# Designing an antibody Fv against a Dehalococcoidia oxidase-domain protein

The target is a pyridoxamine 5'-phosphate oxidase N-terminal domain-containing protein from a Dehalococcoidia bacterium. The site spans helices, strands and loops, mixing acidic side chains with nonpolar patches.

Target sequence: MITASLAKFLTDFHKGVLSTRRKNGGSQLSIVTVGLVDDEICFSITERRSKFYNLMRDPICSLLVSQDDWWGYIVVEGEASLQGSFNTDPETLRNLHRTVYRETAGKDHPDWGEFDQAMIDDQRVVVSIEPETVYGTALN

Starting Fv: VH: EVQLQQSGAELVKAGASVKLSCPASGLRSSLDYSHWVKQRPEQGLEWIGRIFPLFGDTKFDPKFQGKATITADTSSNTAYLQLSSLTSEDTAVYYCARSRQMSRDYWGQGTTLTVSS VL: DIQMTQSSSSFSVSLGDRVTITCKATEDYPYLRAWYQQKPGSAPRLLISGASRLRTGVPSRFSGSGSGKDYTLSITSLQTEDVATYYCQQAALDQITFGGGTKLEIK

Predicted structure:
């Protein structure tokens, strides 16, 4: 369960840096746009990116979300869950992508039909992180 | 820590219905799949179906279409399995399980259902 | 239509043996494989997920391998507490499919 201060931070700030573990043990960093769904931090990635394969092999990851000026930030460490066409039926996946979009953008998409087709065409995957460890300068 | 404490054993007459419950503690996300699994005496594991609590959508093994109904109450963090038109073939242990796809898989202790004539 | 076939329903084994249990799926969903151990009167216990990732608290003598449609659970130096029934599992398309189970029995 996340704290009220973490939930408020994630309502305001959505740009994050995701760290995943490469096969050789090194870190891979990438930018993600995050939203809060229930008590989980969610974002979408494509199936063809290295972060997808890193998380499929080792779901332990770290996520930094920052204020726009980079002076305040939070870091979440936890275990990722992945839902895509390979393991999630189309109706559930469609609804989940729409939910994540609403939480990342703060609004409905102007054309859900176009959005749904783009998620399919791009082979988008929903990543959900349940926070296990949280720290950072913006929690006080 | 995480516990799935299933409802107690049931003895039910053939033709009736039963509803089994699986409250969870230590897990609070509606993004966890809740699964139900049947195991008849001296037999293997049979997946019945699952629910995704955030949306309430379900999926079932074709064998259990029309036999089983799965629901969830996110406020109480509880999943339910309802079995209808009970026969002796429904006598089994029923397990619930929570899964986050590849990483976390928690099982309840099982509920024994006995269907009498 | 997803099916999981385990090669044997039972093995007669001796303490200290290396035991290998093989499972074959009809579909290739490589990242969603699991192995479970079940003792009489108890719920199944997850041993290995993600084809080869050993779960916390599981002895290192257990290992998983394989990809595509073929998967193997190996136990090196079998112990008395390892006598149980083992199930392979595939979780794909929001479904779980179990193998028929392989029971280990002491000679």

All structures and binding outcomes here are computed rather than measured. Numbering runs sequentially along each chain, without an antibody scheme.

## Round 1

The changes are heavy-chain S103V with light-chain Y31F+L93K. The serine rests on target E79, the tyrosine on M56, and the leucine grazes S85–T88. With this variant, binding is expected to increase over the start, making it the incumbent.

The phenylalanine covers target M56 and R57, and light-chain L32 gains target F86. The valine has no stable partner, the lysine only skims the surface, and heavy-chain R104 loses its salt bridge to target E130. Better nonpolar packing may outweigh that loss.

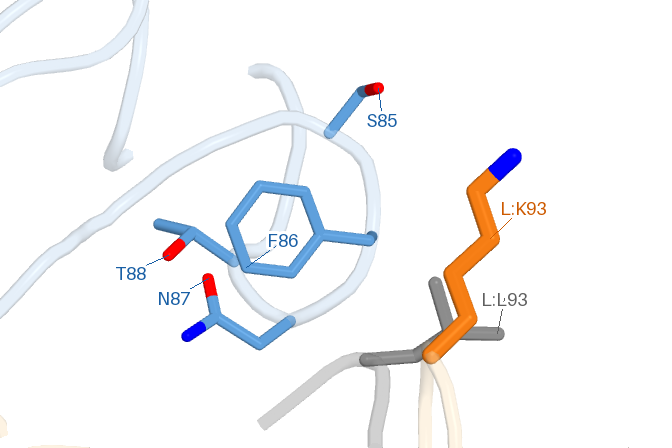
Light-chain L93K beside target S85–T88, with the old side chain gray, the new one orange and target residues blue. The close-ups each come from a single predicted structure, whose polar contacts are dashed; the discussion ignores those that don't recur across predictions.

## Round 2

Heavy-chain R28T+S30A accompanies light-chain F31H. The arginine has no stable partner, the serine hydrogen-bonds to target D38, and the phenylalanine covers M56 and R57. This binder is predicted to bind far more weakly than the incumbent.

No reliable pose emerges. Removing the hydroxyl or making the ring more polar could be responsible.

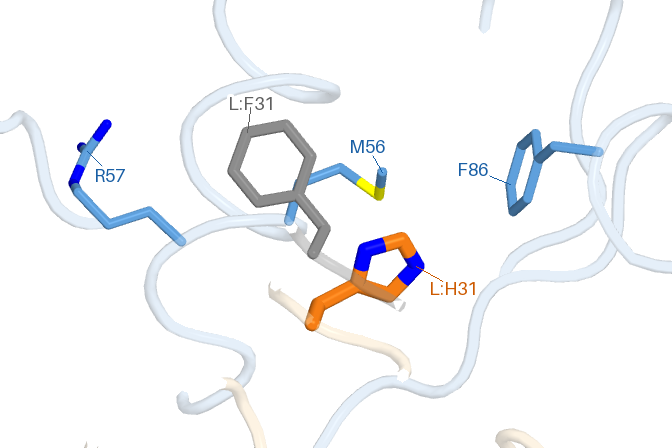
Light-chain F31H with target M56, R57 and F86.

## Round 3

Heavy-chain Q101P joins light-chain R53Y. The CDR-H3 glutamine touches target N87; the CDR-L2 arginine touches P59 and pairs with E79. The predicted effect is an improvement, and both changes carry forward.

The proline packs against target Q83 and makes a backbone hydrogen bond to S81, while the tyrosine spreads over D58, P59 and I60. A stiffer loop and broader ring contact may repay the lost salt bridge.

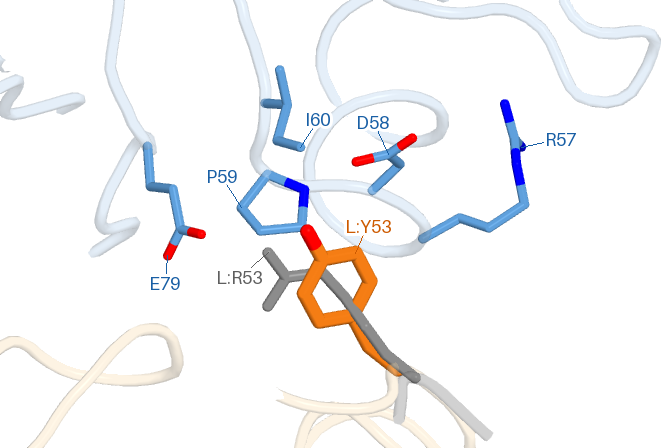
Light-chain R53Y with target R57–I60 and E79.

## Round 4

Heavy-chain L31N comes with light-chain F31I+D94A. The leucine sits on target V37 and E40, the phenylalanine on M56, and the aspartate hydrogen-bonds along N87–D89. Binding is expected to fall far below the incumbent's.

The variant cannot be placed confidently. Disturbing three separate patches may be too much, but no single change is isolated.

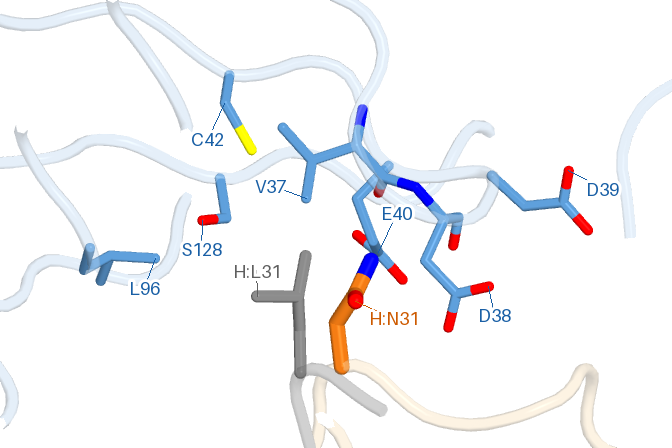
Heavy-chain L31N, overlaid on the earlier pose, near target V37, E40 and L96.

## Round 5

The changes are heavy-chain S30A+V103E and light-chain D94N. The serine bonds to target D38, the valine touches E79 and S81, and the aspartate follows N87–D89. This binder is modelled as much weaker than the incumbent.

The alanine keeps only the backbone bond to target D38, and the asparagine bonds to T88 instead of N87 and D89. Heavy-chain P101 loses its bond to target S81. The glutamate still touches S81, where nearby target E79 may repel it.

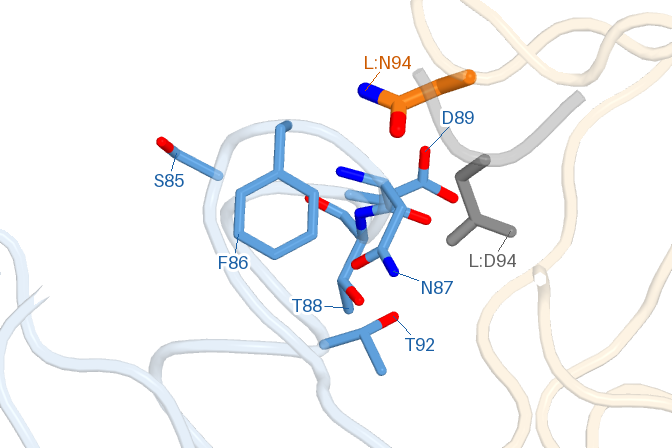
Light-chain D94N with target S85–D89 and T92.

## Round 6

In heavy-chain L27H+S30Y+F55G, the outgoing leucine grazes target E130, the serine bonds to D38, and the phenylalanine lies on helical N95 and L96. The computed effect is a large reduction in binding.

The histidine gains a hydrogen bond to target E130, but the tyrosine lacks serine's side-chain bond to D38 and the glycine hardly reaches N95. Lost helix packing is a plausible cost.

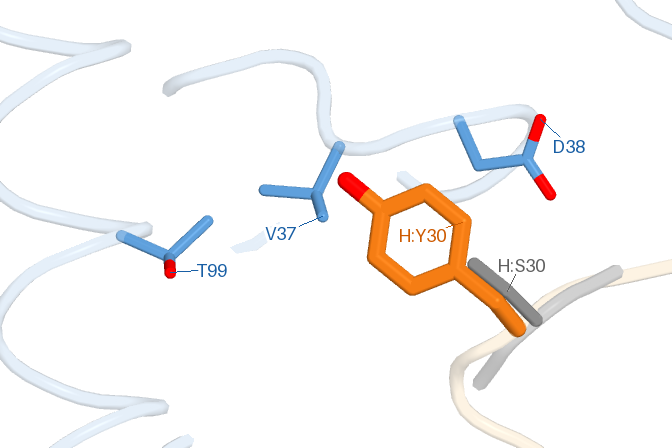
Heavy-chain S30Y with target V37, D38 and T99.

## Round 7

Heavy-chain L54F+F55T accompanies light-chain Y53R. The leucine skims target V37 and L96, the phenylalanine covers N95 and L96, and the tyrosine spans D58–I60. Binding is expected to decrease sharply relative to the incumbent.

The new phenylalanine reaches target V37, D38 and T99, but the threonine only brushes the helix and the arginine keeps just P59. One added ring apparently cannot replace the two removed.

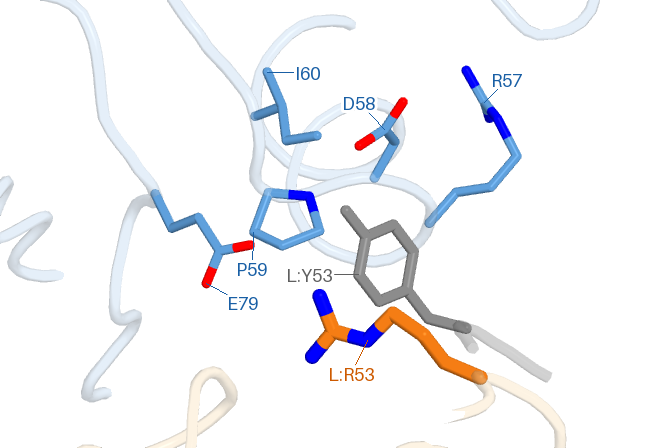
Light-chain Y53R with target R57–I60 and E79.

## Round 8

Heavy-chain L31K+R100S joins light-chain D94Q. The leucine touches target V37 and E40, the arginine pairs with E40 and contacts S81 and S128, and the aspartate follows N87–D89. This binder is predicted to be far weaker than the incumbent.

The lysine takes over the salt bridge to target E40, but hydrogen bonds to S81, F86, N87, D89 and S128 disappear. Replacing the charge pair seems insufficient without that network.

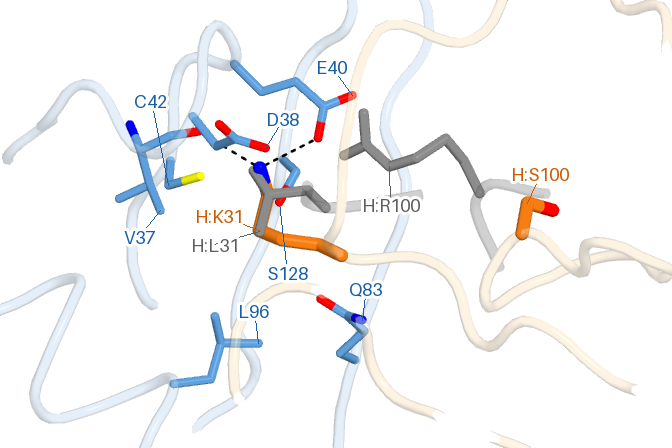
Heavy-chain L31K+R100S with target V37, E40, Q83 and S128.

## Round 9

Heavy-chain L54P+D57N+R100K replaces a leucine skimming target V37 and L96, an aspartate bonded to T92, and the arginine paired with E40. The predicted effect is about neutral, so the incumbent stays.

The asparagine preserves the bond to target T92 and the lysine the bridge to E40, probably explaining the tolerance. Light-chain D94 loses two hydrogen bonds without an evident net penalty.

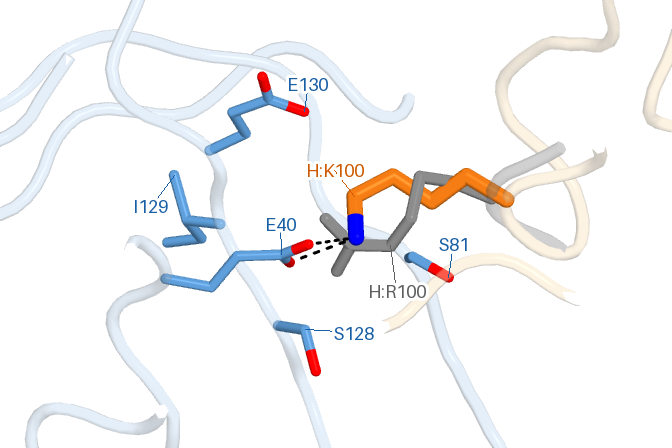
Heavy-chain R100K with target E40, S81 and S128.

## Round 10

Heavy-chain R28T+R104M comes with light-chain F31Q. In the incumbent, the first arginine grazes target M1, the second again pairs with E130, and the phenylalanine touches M56. Binding is expected to decrease.

The threonine skims target D39 and the methionine finds no lasting partner. The glutamine retains target M56, but heavy-chain M102 loses it. The missing salt bridge and a loosened CDR-H3 may both contribute.

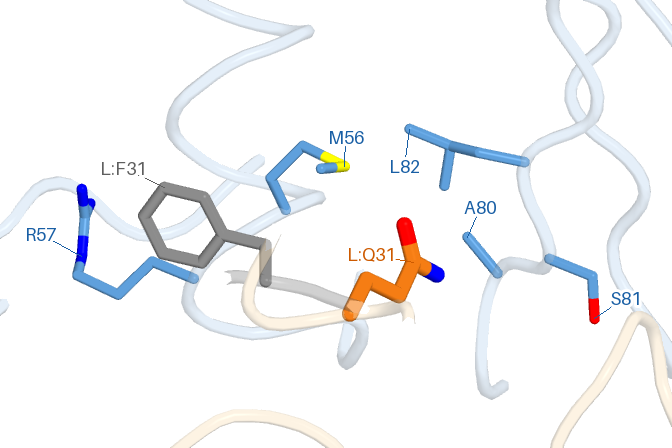
Light-chain F31Q with target M56, R57 and A80–L82.

## Round 11

Heavy-chain F52N+F55Q+R104K replaces rings lying on target T92, N95 and L96, plus the arginine paired with E130. This binder is computed to bind far more weakly than the incumbent.

Its pose is uncertain. Since lysine conserves the charge, stripping both rings from the helix is the likelier cause.

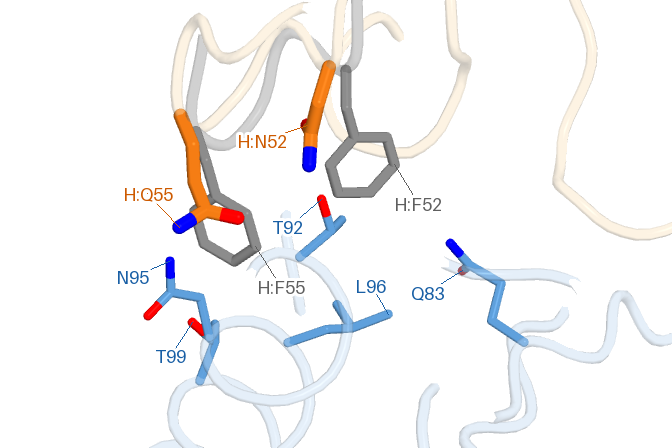
Heavy-chain F52N+F55Q, overlaid on the earlier pose, near target T92, N95 and L96.

## Round 12

In heavy-chain L54K+M102N, the outgoing leucine skims target V37 and L96, and the methionine touches M56 and L82. The modelled effect on binding is roughly neutral, and neither change is kept.

The lysine pairs with target D38, while the asparagine retains the packing and bonds to the backbone of target L55 and A80. Heavy-chain S30 loses its backbone bond to target D38; this and the cost of desolvating polar groups may cancel the gains.

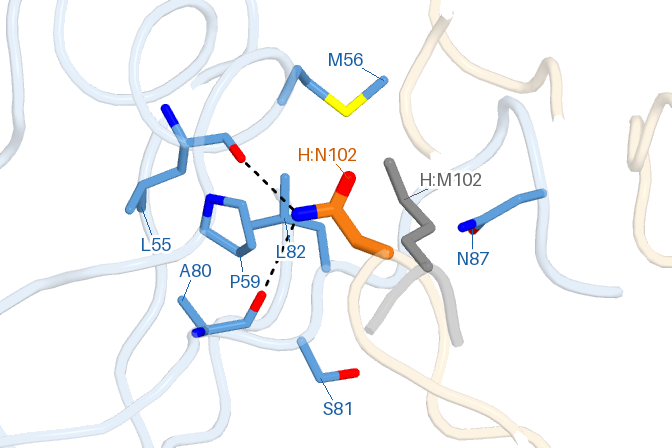
Heavy-chain M102N with target L55, M56, A80 and L82.

## Round 13

Heavy-chain F55N+P101Q accompanies light-chain Y53A. The phenylalanine covers target N95 and L96, the proline meets S81 and Q83, and the tyrosine spans D58–I60. Binding is expected to drop steeply from the incumbent's.

There is no dependable structure to inspect. Losing two aromatic surfaces and a loop constraint together is a plausible explanation.

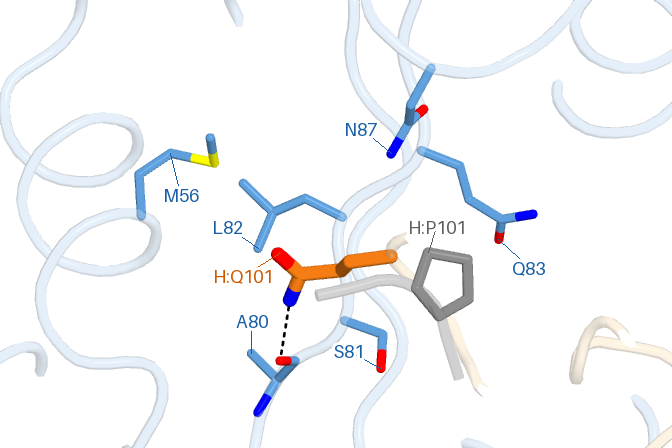
Heavy-chain P101Q with target A80–Q83 and N87.

## Round 14

Heavy-chain R28T+L54K joins light-chain R33V. The heavy-chain arginine grazes target M1, the leucine skims V37 and L96, and the light-chain arginine has no stable target partner. The predicted effect is an improvement, giving a new incumbent.

The lysine again pairs with target D38 as heavy-chain S30 loses its backbone bond. The threonine brushes target M1 and D39, and the valine makes no lasting contact. The salt bridge may help, but it also appears in the neutral round 12, so contacts alone do not explain the gain.

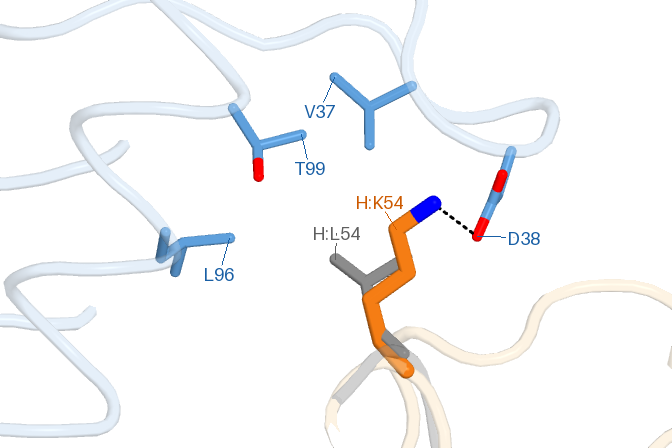
Heavy-chain L54K with target V37, D38, L96 and T99.

## Round 15

Heavy-chain D32Y+D57T comes with light-chain D94G. The first aspartate has no stable partner, the second bonds to target T92, and the third follows N87–D89. Binding is expected to stay about level, and the incumbent remains.

The tyrosine bonds to target E130, the threonine keeps T92, and the glycine retains the backbone bond to N87. The light-chain aspartate's side chain therefore looks dispensable here, though new contacts may mask a cost.

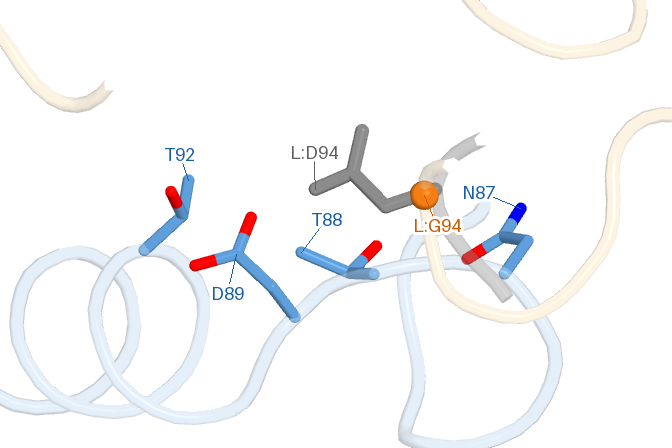
Light-chain D94G with target N87–D89 and T92.

## Round 16

Heavy-chain L31I+D57T+R104Y replaces the leucine on target V37 and E40, the aspartate bonded to T92, and the arginine paired with E130. This binder is predicted to bind more weakly than the incumbent.

The isoleucine and threonine keep those partners, but the tyrosine only grazes target E130, and light-chain D94 loses two hydrogen bonds. As in round 10, the missing salt bridge is a likely contributor.

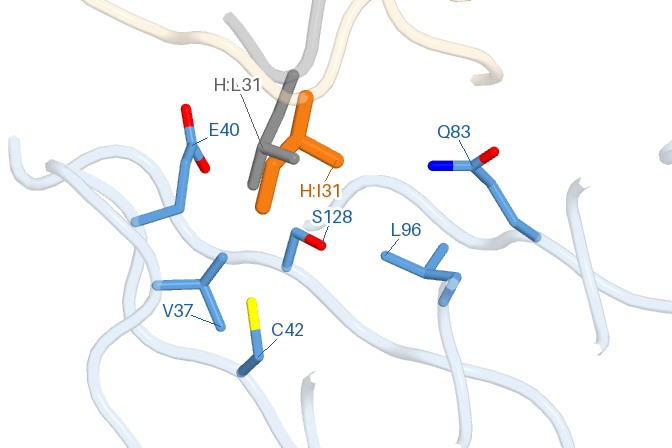
Heavy-chain L31I with target V37, E40, C42 and L96.

## The resulting design

The best design comes from round 14 and is predicted to bind far better than the start, with a confidently modelled interface. It carries heavy-chain R28T+L54K+Q101P+S103V and light-chain Y31F+R33V+R53Y+L93K.

Final Fv: VH: EVQLQQSGAELVKAGASVKLSCPASGLTSSLDYSHWVKQRPEQGLEWIGRIFPKFGDTKFDPKFQGKATITADTSSNTAYLQLSSLTSEDTAVYYCARSRPMVRDYWGQGTTLTVSS VL: DIQMTQSSSSFSVSLGDRVTITCKATEDYPFLVAWYQQKPGSAPRLLISGASYLRTGVPSRFSGSGSGKDYTLSITSLQTEDVATYYCQQAAKDQITFGGGTKLEIK

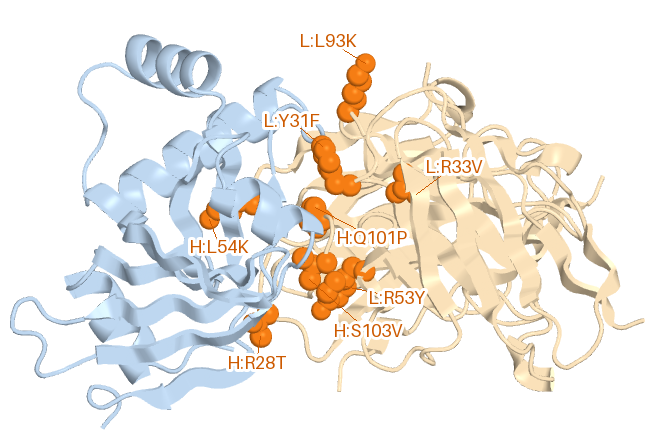
The final complex, with the target pale blue, the binder pale orange and side chains differing from the start as orange spheres.

## What this target wants

Because changes come in groups, each positional preference is an inference. The predictions favor aromatic packing in three places: heavy-chain F52 and F55 on the target's T92–L96 helix, light-chain F31 on target M56 and F86, and light-chain Y53 on target D58 and P59. Heavy-chain L31 adds nonpolar contact with target V37, and heavy-chain P101 fits against target S81 and Q83.

They also favor positive side chains facing the acids: arginine or lysine at heavy-chain 100 for target E40, heavy-chain R104 for target E130, and possibly heavy-chain K54 for target D38. Heavy-chain S30 offers D38 a small hydroxyl, while light-chain 94, as aspartate or glycine, pairs with target N87 through its backbone.

The predictions argue against replacing the rings with small or polar residues, making heavy-chain 31 polar, removing the charge at heavy-chain 100 or 104, or putting an acid at heavy-chain 103. New contacts elsewhere do not appear to make up for those changes.